# Mutations in a minibinder against a Streptomyces Htaa domain-containing protein

The target was an Htaa domain-containing protein from Streptomyces, possibly a single domain of it.

Target sequence: MAAAVLAAVPMAGTSTALAPAGAGDPAPRTERTAAASPVGRWALKVSFEGRTYDSTVQFTPGGTAFIVGGGAGSWSRTGDGRFTFRIAEPVWGSQGDYLGRVSVDQSARLTGDTFTSSGVSRQYDADDVLVRSVQAHDTGTRS

Starting binder: MKEISLEEAIKILKELKKKYPKRKIAVFGKESDTNDFEMFAQPAEEALKKLEEVLEKYDIVIFKKDEGGISIYVLPNPKKK

Structure prediction before any mutation:
């Protein structure tokens, strides 16, 4: 329940190009690979309670995060190669009724075309009462 | 989850207001003056009341439909200052 399968969320025909971000990485005296950035689309393996789920997240240059299939939040840089993201995912019943949400909080470390992250997912019921918390660990591969 | 038009979204919200007045939909957007996106779960009537404000302030509003309901995503690039 902490992760959901998601569809891409386009930004009004102005989807920020997800090409490698060269911004912010200072040039060395030798050639460098393009600077790593969380901006882009990522295939996630989300692990919690001994289970693994697939998900897809998109981070935008403006600090927005989207889960493909439903859910959104924000991300921000916290250091060299480090960022955090926070995403809310609605939980729906089989009849389309709102059952609550999952709040995902992750601290991540970016390396090239991968990141790893860890944090807490919190499940709230339809009345915003915390039901449970679980530790979750993600690996992301740029897609 | 599939992207839908404004006209389709309004139609769905009006149907939800009539048939399922207590059923909440997800609205994602910035709070004023922060960079954080948040989700608000609220009934269709409340979503309809707020829709005019959102459309006046922002040039990017995405509507999506899934099996559970409709989600409204309000992006942070407002049309007006």
């Amino acid at each position: 329940m902490a992760a959901a399968v998601l569809a891409a969320v386009p930004m009004a025909g102005t989807s920020t190009a997800l090409a490698p971000a060269g911004a912010g990485d200072p040039a060395p005296r030798t050639e460098r690979t393009a600077a790593a950035s969380p901006v882009g689309r990522w295939a996630l393996k989300v692990s919690f309670e001994g289970r693994t789920y697939d998900s897809t997240v998109q981070f935008t240059p403006g600090g927005t995060a989207f889960i493909v299939g439903g859910g959104a939040g924000s991300w921000s840089r916290t250091g060299d190669g480090r960022f955090t993201f926070r995403i809310a995912e609605p939980v729906w019943g089989s009849q389309g009724d709102y059952l609550g949400r999952v709040s995902v909080d992750q601290s991540a470390r970016l390396t090239g075309d991968t990141f790893t992250s860890s944090g807490v997912s919190r499940q709230y019921d339809a009345d915003d009462v915390l039901v449970r918390s679980v530790q979750a660990h993600d690996t992301g591969t740029r897609s | 989850m599939k992207e839908i038009s404004l006209e389709e979204a309004i139609k769905i919200l009006k149907e939800l207001k009539k048939k399922y007045p207590k059923r909440k939909i997800a609205v994602f957007g910035k709070e004023s003056d922060t960079n954080d996106f948040e989700m608000f779960a609220q009934p269709a009537e409340e979503a309809l009341k707020k829709l005019e404000e959102v459309l006046e302030k922002y040039d990017i509003v995405i509507f999506k439909k899934d099996e559970g309901g409709i989600s409204i995503y309000v992006l942070p690039n407002p049309k007006k200052k």

No binding was measured; every structure and outcome below was computed.

## A26H, I62V and K64Q

This mutant was predicted to be a much weaker binder than the starting design, which remained the template. Binder A26, in strand 1, had rested against target P90 and W92, while I62 and K64 in strand 3 had made no lasting contact. The mutant could not be placed reliably on the target, so its new contacts were unknown. A polar histidine may have suited the nonpolar patch poorly, but its effect was not isolated.

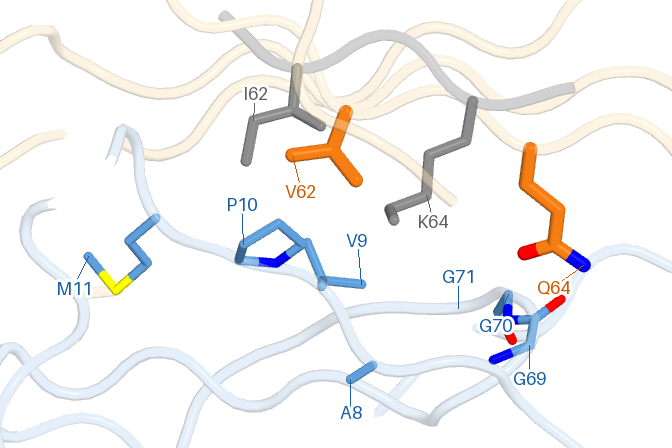
K64Q and I62V overlaid on the earlier pose near target V9–M11 and G69–G71, with old side chains gray, new ones orange and target residues blue. The close-ups each come from a single predicted structure, whose polar contacts are dashed; the discussion ignores those that don't recur across predictions.

## M1F and G68H

Put simply, these mutations made the binder stick less tightly in the prediction, and both were dropped. The two binder loop residues had only grazed the target, M1 at G70 and G68 at G96. The mutant's position was uncertain, and such marginal contacts did not explain the decline.

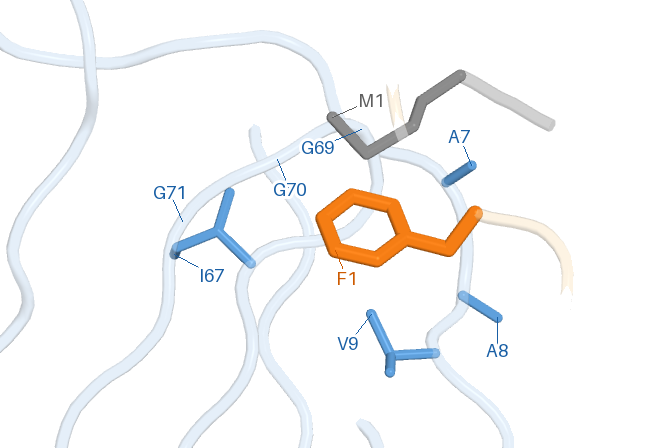
M1F overlaid on the earlier pose near target A7–V9, I67 and G69–G71.

## E3L, G68D and L75W

The predicted consequence of these mutations was greatly weakened binding, and none was kept. Among the binder's loop residues, E3 had no persistent partner and G68 had brushed target G96. Binder L75, in strand 4, had leaned on target F66. No dependable binding mode emerged, so crowding by the larger tryptophan was only a possibility.

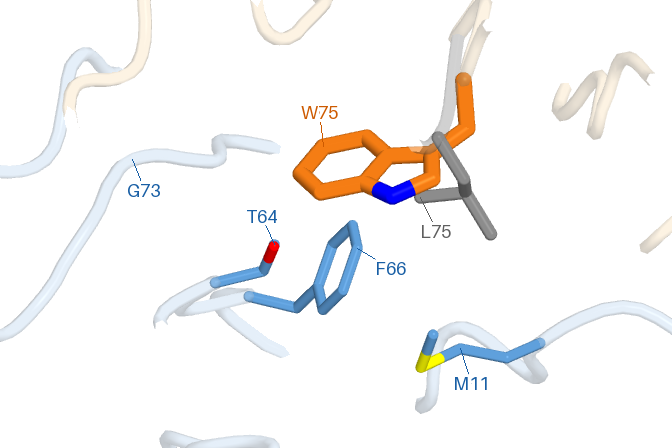
L75W overlaid on the earlier pose near target M11, T64, F66 and G73.

## E3K and I72Q

With these mutations, the target was expected to be held more tightly, and the mutant became the template. Binder loop position 3 had no stable contact as either glutamate or lysine. In strand 4, I72 had also lacked one, but Q72 hydrogen-bonded to the backbone of target I67. The binder shifted, and its K30 gained a hydrogen bond to the backbone of target G62. Glutamine's amide can pair with exposed backbone as isoleucine cannot, which plausibly helped, although the charge reversal could also have contributed.

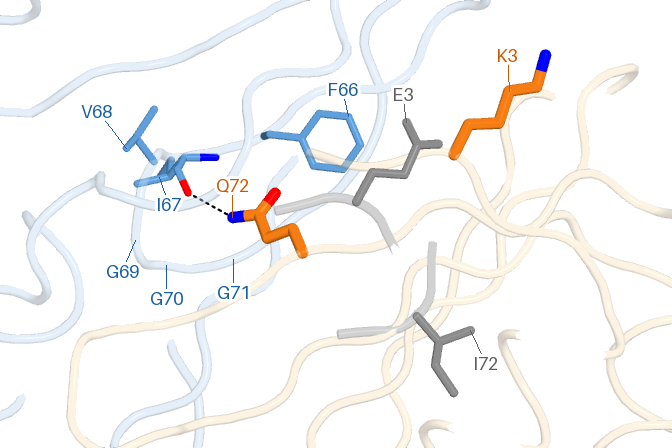
I72Q and E3K near target F66–G71, with the old binder overlaid on the new pose.

## M1K, F37Y and P76L

Predicted affinity following these mutations turned out far lower, leaving the template unchanged. Binder M1 had lain against target F66, and F37 in strand 2 had covered target G73, R86 and I87. Binder loop residue P76 had no regular partner. The mutant found no reliable placement. Added polarity at positions 1 and 37 may have disturbed their packing, but the effects could not be separated.

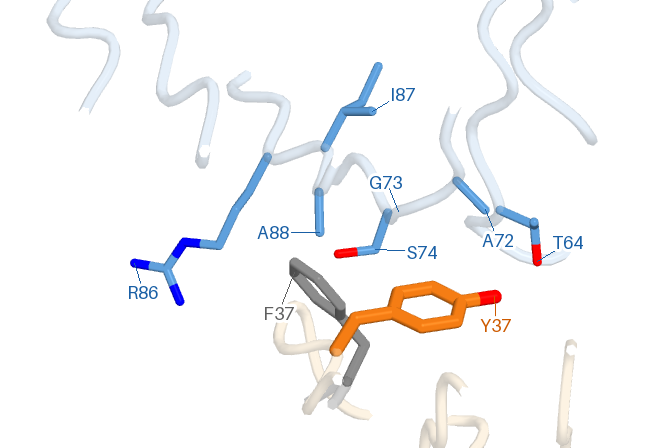
F37Y beside target T64, A72–S74 and R86–A88.

## M1F and G68N

As for this pair, the mutant was predicted to bind about as well as the template and was not adopted. Binder F1 met target F66 as methionine had, and loop position 68 stayed unengaged. Binder Q72 gained a hydrogen bond to the backbone of target G70 without evident benefit. Phenylalanine thus appeared tolerable at position 1, suggesting that the earlier M1F mutant had suffered from G68H or from its different template.

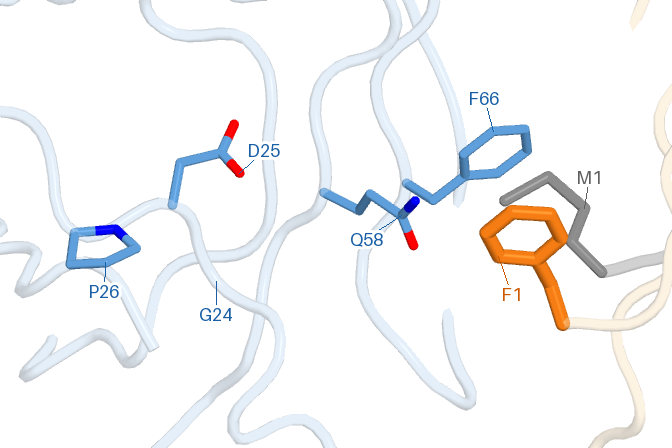
M1F beside target G24–P26, Q58 and F66.

## M1K, A26V and F37Y

This variant was a much weaker predicted binder than the template and was discarded. In the template, binder M1 contacted target F66, A26 contacted target P90 and W92, and F37 contacted target G73, R86 and I87. The mutant's binding mode was unresolved. It shared M1K and F37Y with an earlier unfavorable mutant, which cast suspicion on that pair and revealed little about valine at position 26.

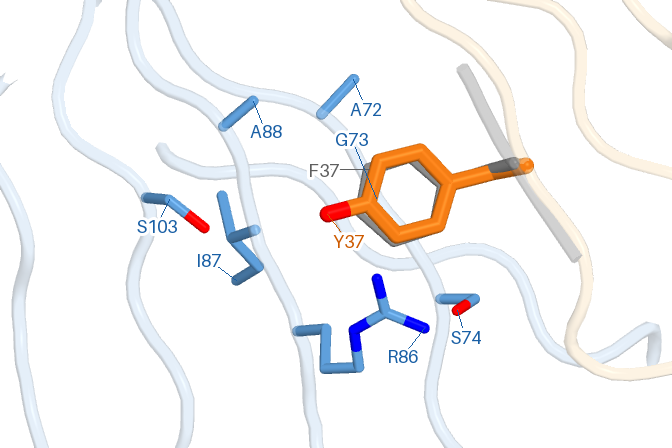
F37Y beside target A72–S74, R86–A88 and S103.

## G29Y, K64W and E67D

In short, these mutations made the modelled binder stick more tightly, and all three entered the template. Binder positions 29 in strand 1 and 67 in a loop had no sustained target contact before or after. In strand 3, W64 just reached target W92, where lysine had made no lasting contact. Binder V61 also came to rest on target A72. These modest changes did not fully explain the gain; the mutations may have acted indirectly, through the shape of the binder's sheet.

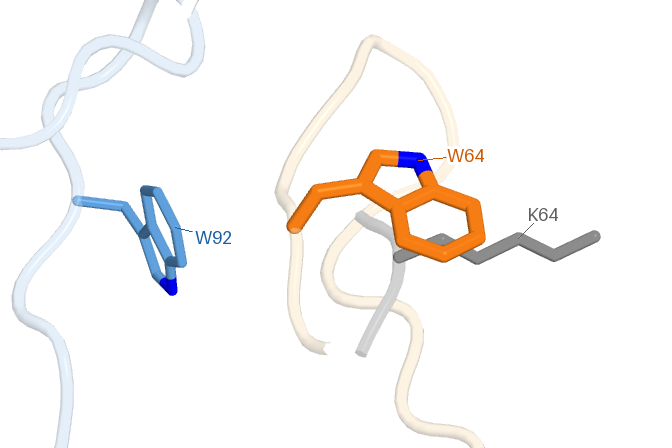
K64W beside target W92.

## F28P, E53K and S71A

The computed consequence was severely weakened binding, so the template was retained. Binder F28, in strand 1, had covered target A72 and G73, whereas proline reached only A72. Binder positions 53 in helix 2 and 71 in strand 4 remained unengaged. Binder K30 lost its hold on target G62, G63 and T64. New bonds from binder D36 to target R86 and from binder Q72 to target G70 did not compensate. Proline lacks both a broad aromatic face and the backbone NH used in strand pairing, making it the likeliest cause.

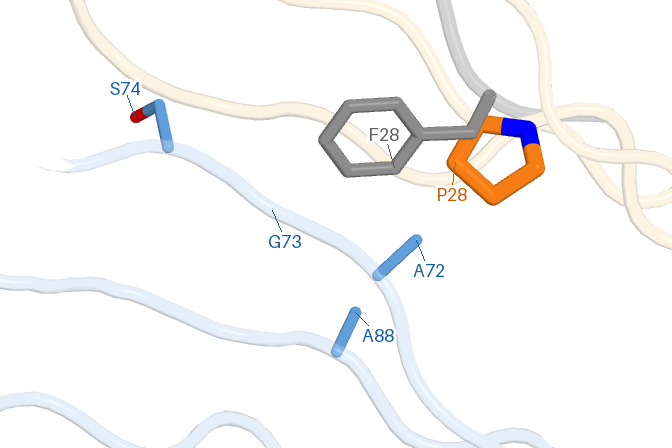
F28P beside target A72–S74 and A88.

## I70E, Q72V and V74I

With these strand 4 mutations, the target was predicted to be held more weakly, and they were not kept. Binder I70 had packed against target W92, a contact that glutamate lost. Binder Q72 had skimmed target F66, I67 and G69–G71, while V72 settled on F66, which binder position 74 contacted as either valine or isoleucine. The binder moved, losing the hydrogen bonds from its K30 and N35 to the backbones of target G62 and W75, respectively. Placing a charge where a nonpolar side chain had met the tryptophan was a plausible cause.

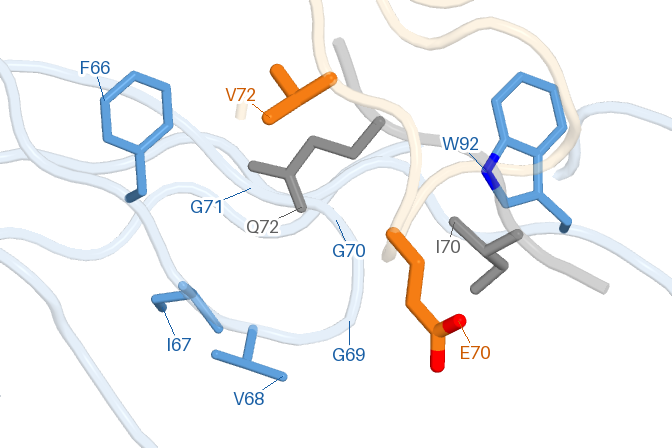
Q72V and I70E near target F66–G71 and W92.

## N35V and M39V

Computed affinity after these strand 2 mutations was much lower, and both were rejected. Binder N35 had formed a backbone hydrogen bond with target S74 and also bonded to the backbone of target W75; valine merely brushed target R86. Binder M39 had spanned target A88, P90, Y98 and R101, but V39 reached only R101. Binder F28 and K30 also lost contacts, despite a new salt bridge between binder D36 and target R86. Valine probably lacked the polarity needed at position 35 and the reach needed at 39.

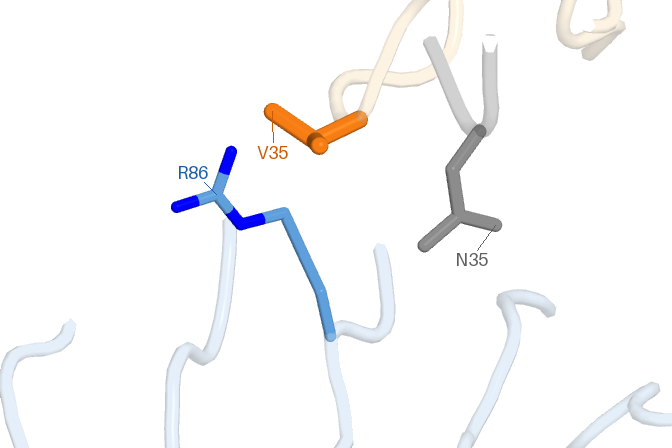
N35V near target R86, with the old binder overlaid on the new pose.

## A26F, K30Y and N35A

Regarding this set, the mutant was predicted to bind far more loosely than the template, which was kept. Binder F26 extended beyond target P90 and W92 to A88, Y98 and R101, while binder M39 lost P90 and Y98, suggesting competition for the same space. Binder Y30 kept lysine's hydrogen bond to target G62 and its contact with T64, but lost G63 and S74. Binder A35 gave up the hydrogen bonds to target S74 and W75, as valine had. Wider coverage at position 26 apparently could not offset these losses.

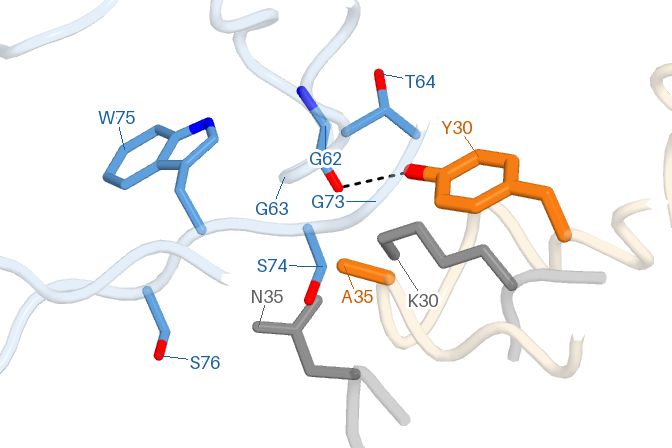
K30Y and N35A near target G62–T64 and G73–S76.

## A26V, E31D and F63A

This variant was predicted to be a stronger binder than the template and replaced it. Binder V26 kept target P90 and W92 and added Y98, although binder M39 lost P90. Position 31 in the binder's strand 1 remained unengaged. In strand 3, binder F63 had covered target G71, A72 and P90, whereas alanine only grazed G70 and W92. Binder F28, I70 and Q72 gained packing on target G71, G69 and G70, respectively. Removing the ring may have let the sheet settle closer to these glycines while valine filled the nonpolar patch, though no mutation could be credited alone.

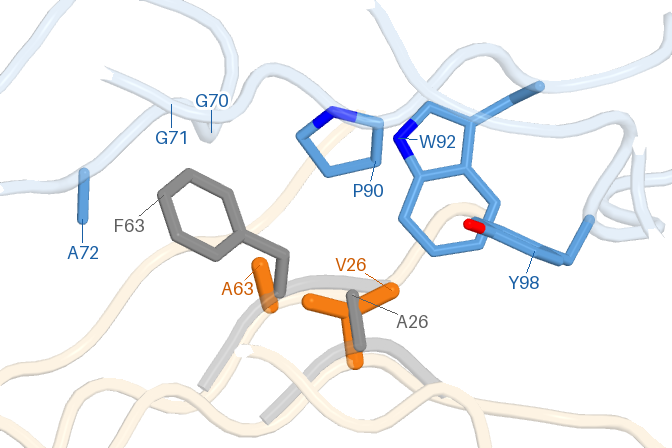
F63A and A26V near target G70–A72, P90, W92 and Y98.

## M39Y and A41M

Simply stated, these strand 2 mutations made the binder stick much less tightly in the model, and neither was carried forward. Binder Y39 kept methionine's contacts with target A88 and R101 and added a hydrogen bond to R101, but lost Y98. Binder position 41 contacted target Y98 as either alanine or methionine. These changes did not clearly explain so large a decline, although two enlarged neighbors may have crowded the site.

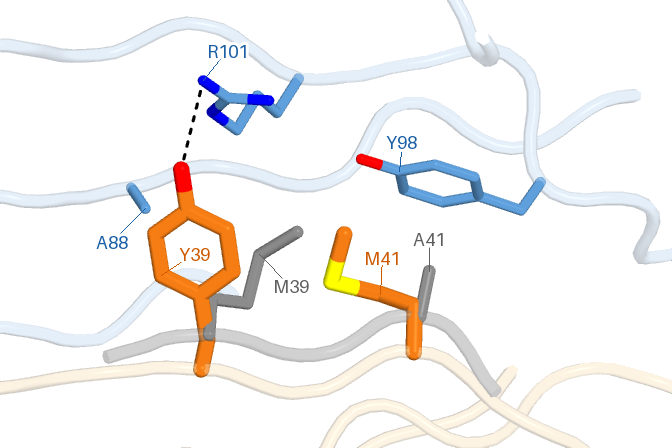
M39Y and A41M beside target A88, Y98 and R101.

## M1K, F37Y and P76L on the later template

The expected consequence of repeating this set was weakened binding, and it was again dropped. Binder K1 still lay on target F66 and added a hydrogen bond to target Q58, while binder L76 remained unengaged. Binder Y37 kept target G73 and R86 but exchanged I87 for S74. Nearby, binder N35 lost its backbone hydrogen bond to target S74. The added hydroxyl may have displaced strand 2, outweighing polar gains elsewhere, though F37Y was never tested without M1K.

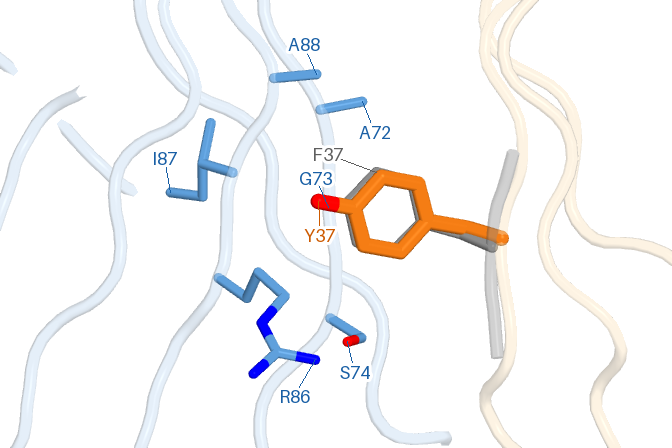
F37Y beside target A72–S74 and R86–A88.

## I70K and Q72N

With these strand 4 mutations, the target was expected to be held far more weakly, so the template stood. Binder I70 had rested on target G69 and W92, and Q72 had contacted target G70 and bonded to the backbone of G71. Neither replacement kept a stable contact. The binder shifted, pulling its K30 from target G63 and T64 and breaking its N35 backbone bond to target S74. Both charges tried at position 70 had now lost W92, suggesting a need for nonpolar character, and asparagine may have been too short at position 72.

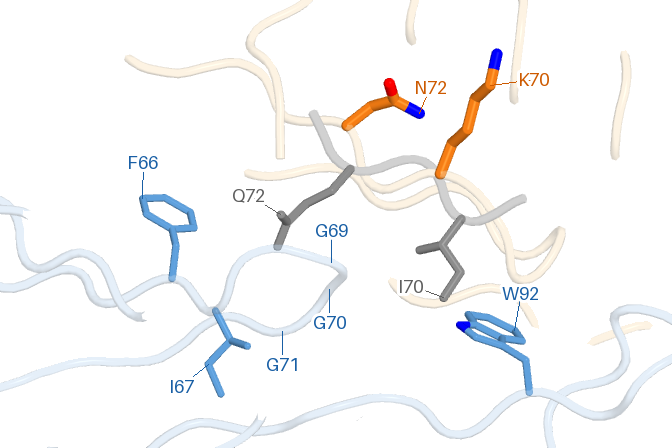
Q72N and I70K near target F66, I67, G69–G71 and W92.

## K24E and K65R

Predicted affinity following these mutations proved far lower, and neither was retained. Binder loop residue K24 had lain against target Y98, whereas glutamate only brushed W92 and Y98. In strand 3, binder R65 preserved lysine's packing on target W92 and G96 and its hydrogen bond to the G93 backbone, adding another to the W92 backbone. K24E therefore seemed the likelier cause, since lysine's long, positive side chain suits an aromatic face better than a carboxylate does.

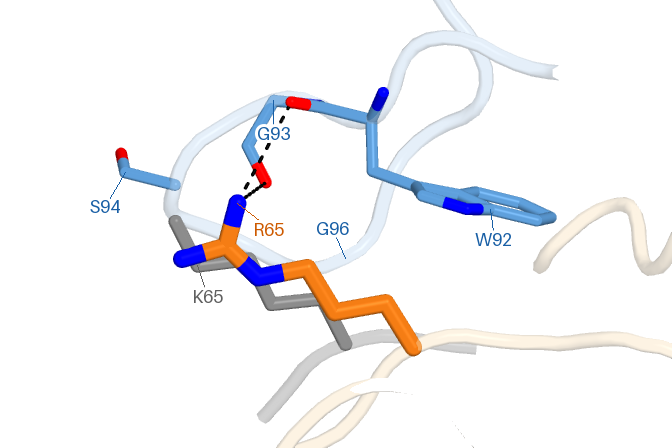
K65R beside target W92–S94 and G96.

## The resulting design and the target's preferences

The best design combined E3K, A26V, G29Y, E31D, F63A, K64W, E67D and I72Q. It was predicted to bind far better than the starting design, with a confidently modelled interface.

Final binder: MKKISLEEAIKILKELKKKYPKRKIVVFYKDSDTNDFEMFAQPAEEALKKLEEVLEKYDIVIAWKDDGGISQYVLPNPKKK

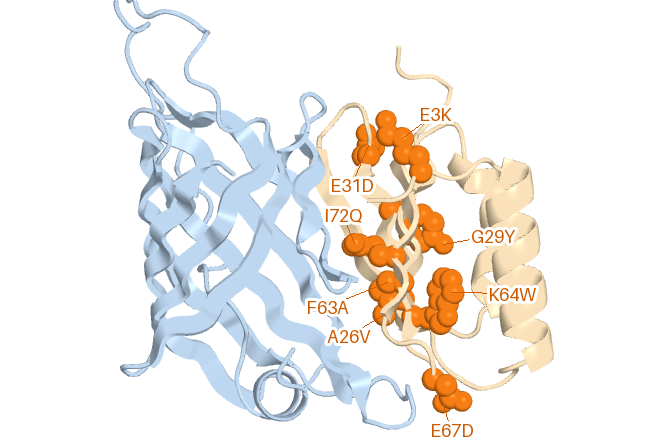
The whole final complex, with the target pale blue, the binder pale orange and side chains that differ from the start as orange spheres.

The predictions favored a closely fitting nonpolar center. Binder V26 met target P90, W92 and Y98, and aromatic F28 covered target G71, A72, A88 and P90. Long, flexible M39 reached target A88, Y98 and R101, with small A41 beside it. Binder F37 covered target G73, R86 and I87, nonpolar I70 met target W92, and M1, V61 and V74 gathered around target F66. A small residue at binder position 63 accompanied closer packing on the target's glycines.

Around this center, the predictions favored polar side chains able to reach the target's backbone: binder K30 to G62, N35 to W75, Q72 to G71, K65 to G93 and R23 to Q95. Binder K24 rested on target Y98.

Disfavored mutants carried proline at binder position 28, a charge at 70, glutamate at 24, a nonpolar residue at 35, a shorter side chain at 39 or 72, added bulk at 26 beyond valine or at 39 and 41 together, or M1K with F37Y. Because mutations always came in groups, these assignments remained inferences. New hydrogen bonds or salt bridges did not rescue predicted binding when the central packing or the contacts of binder K30 and N35 were lost.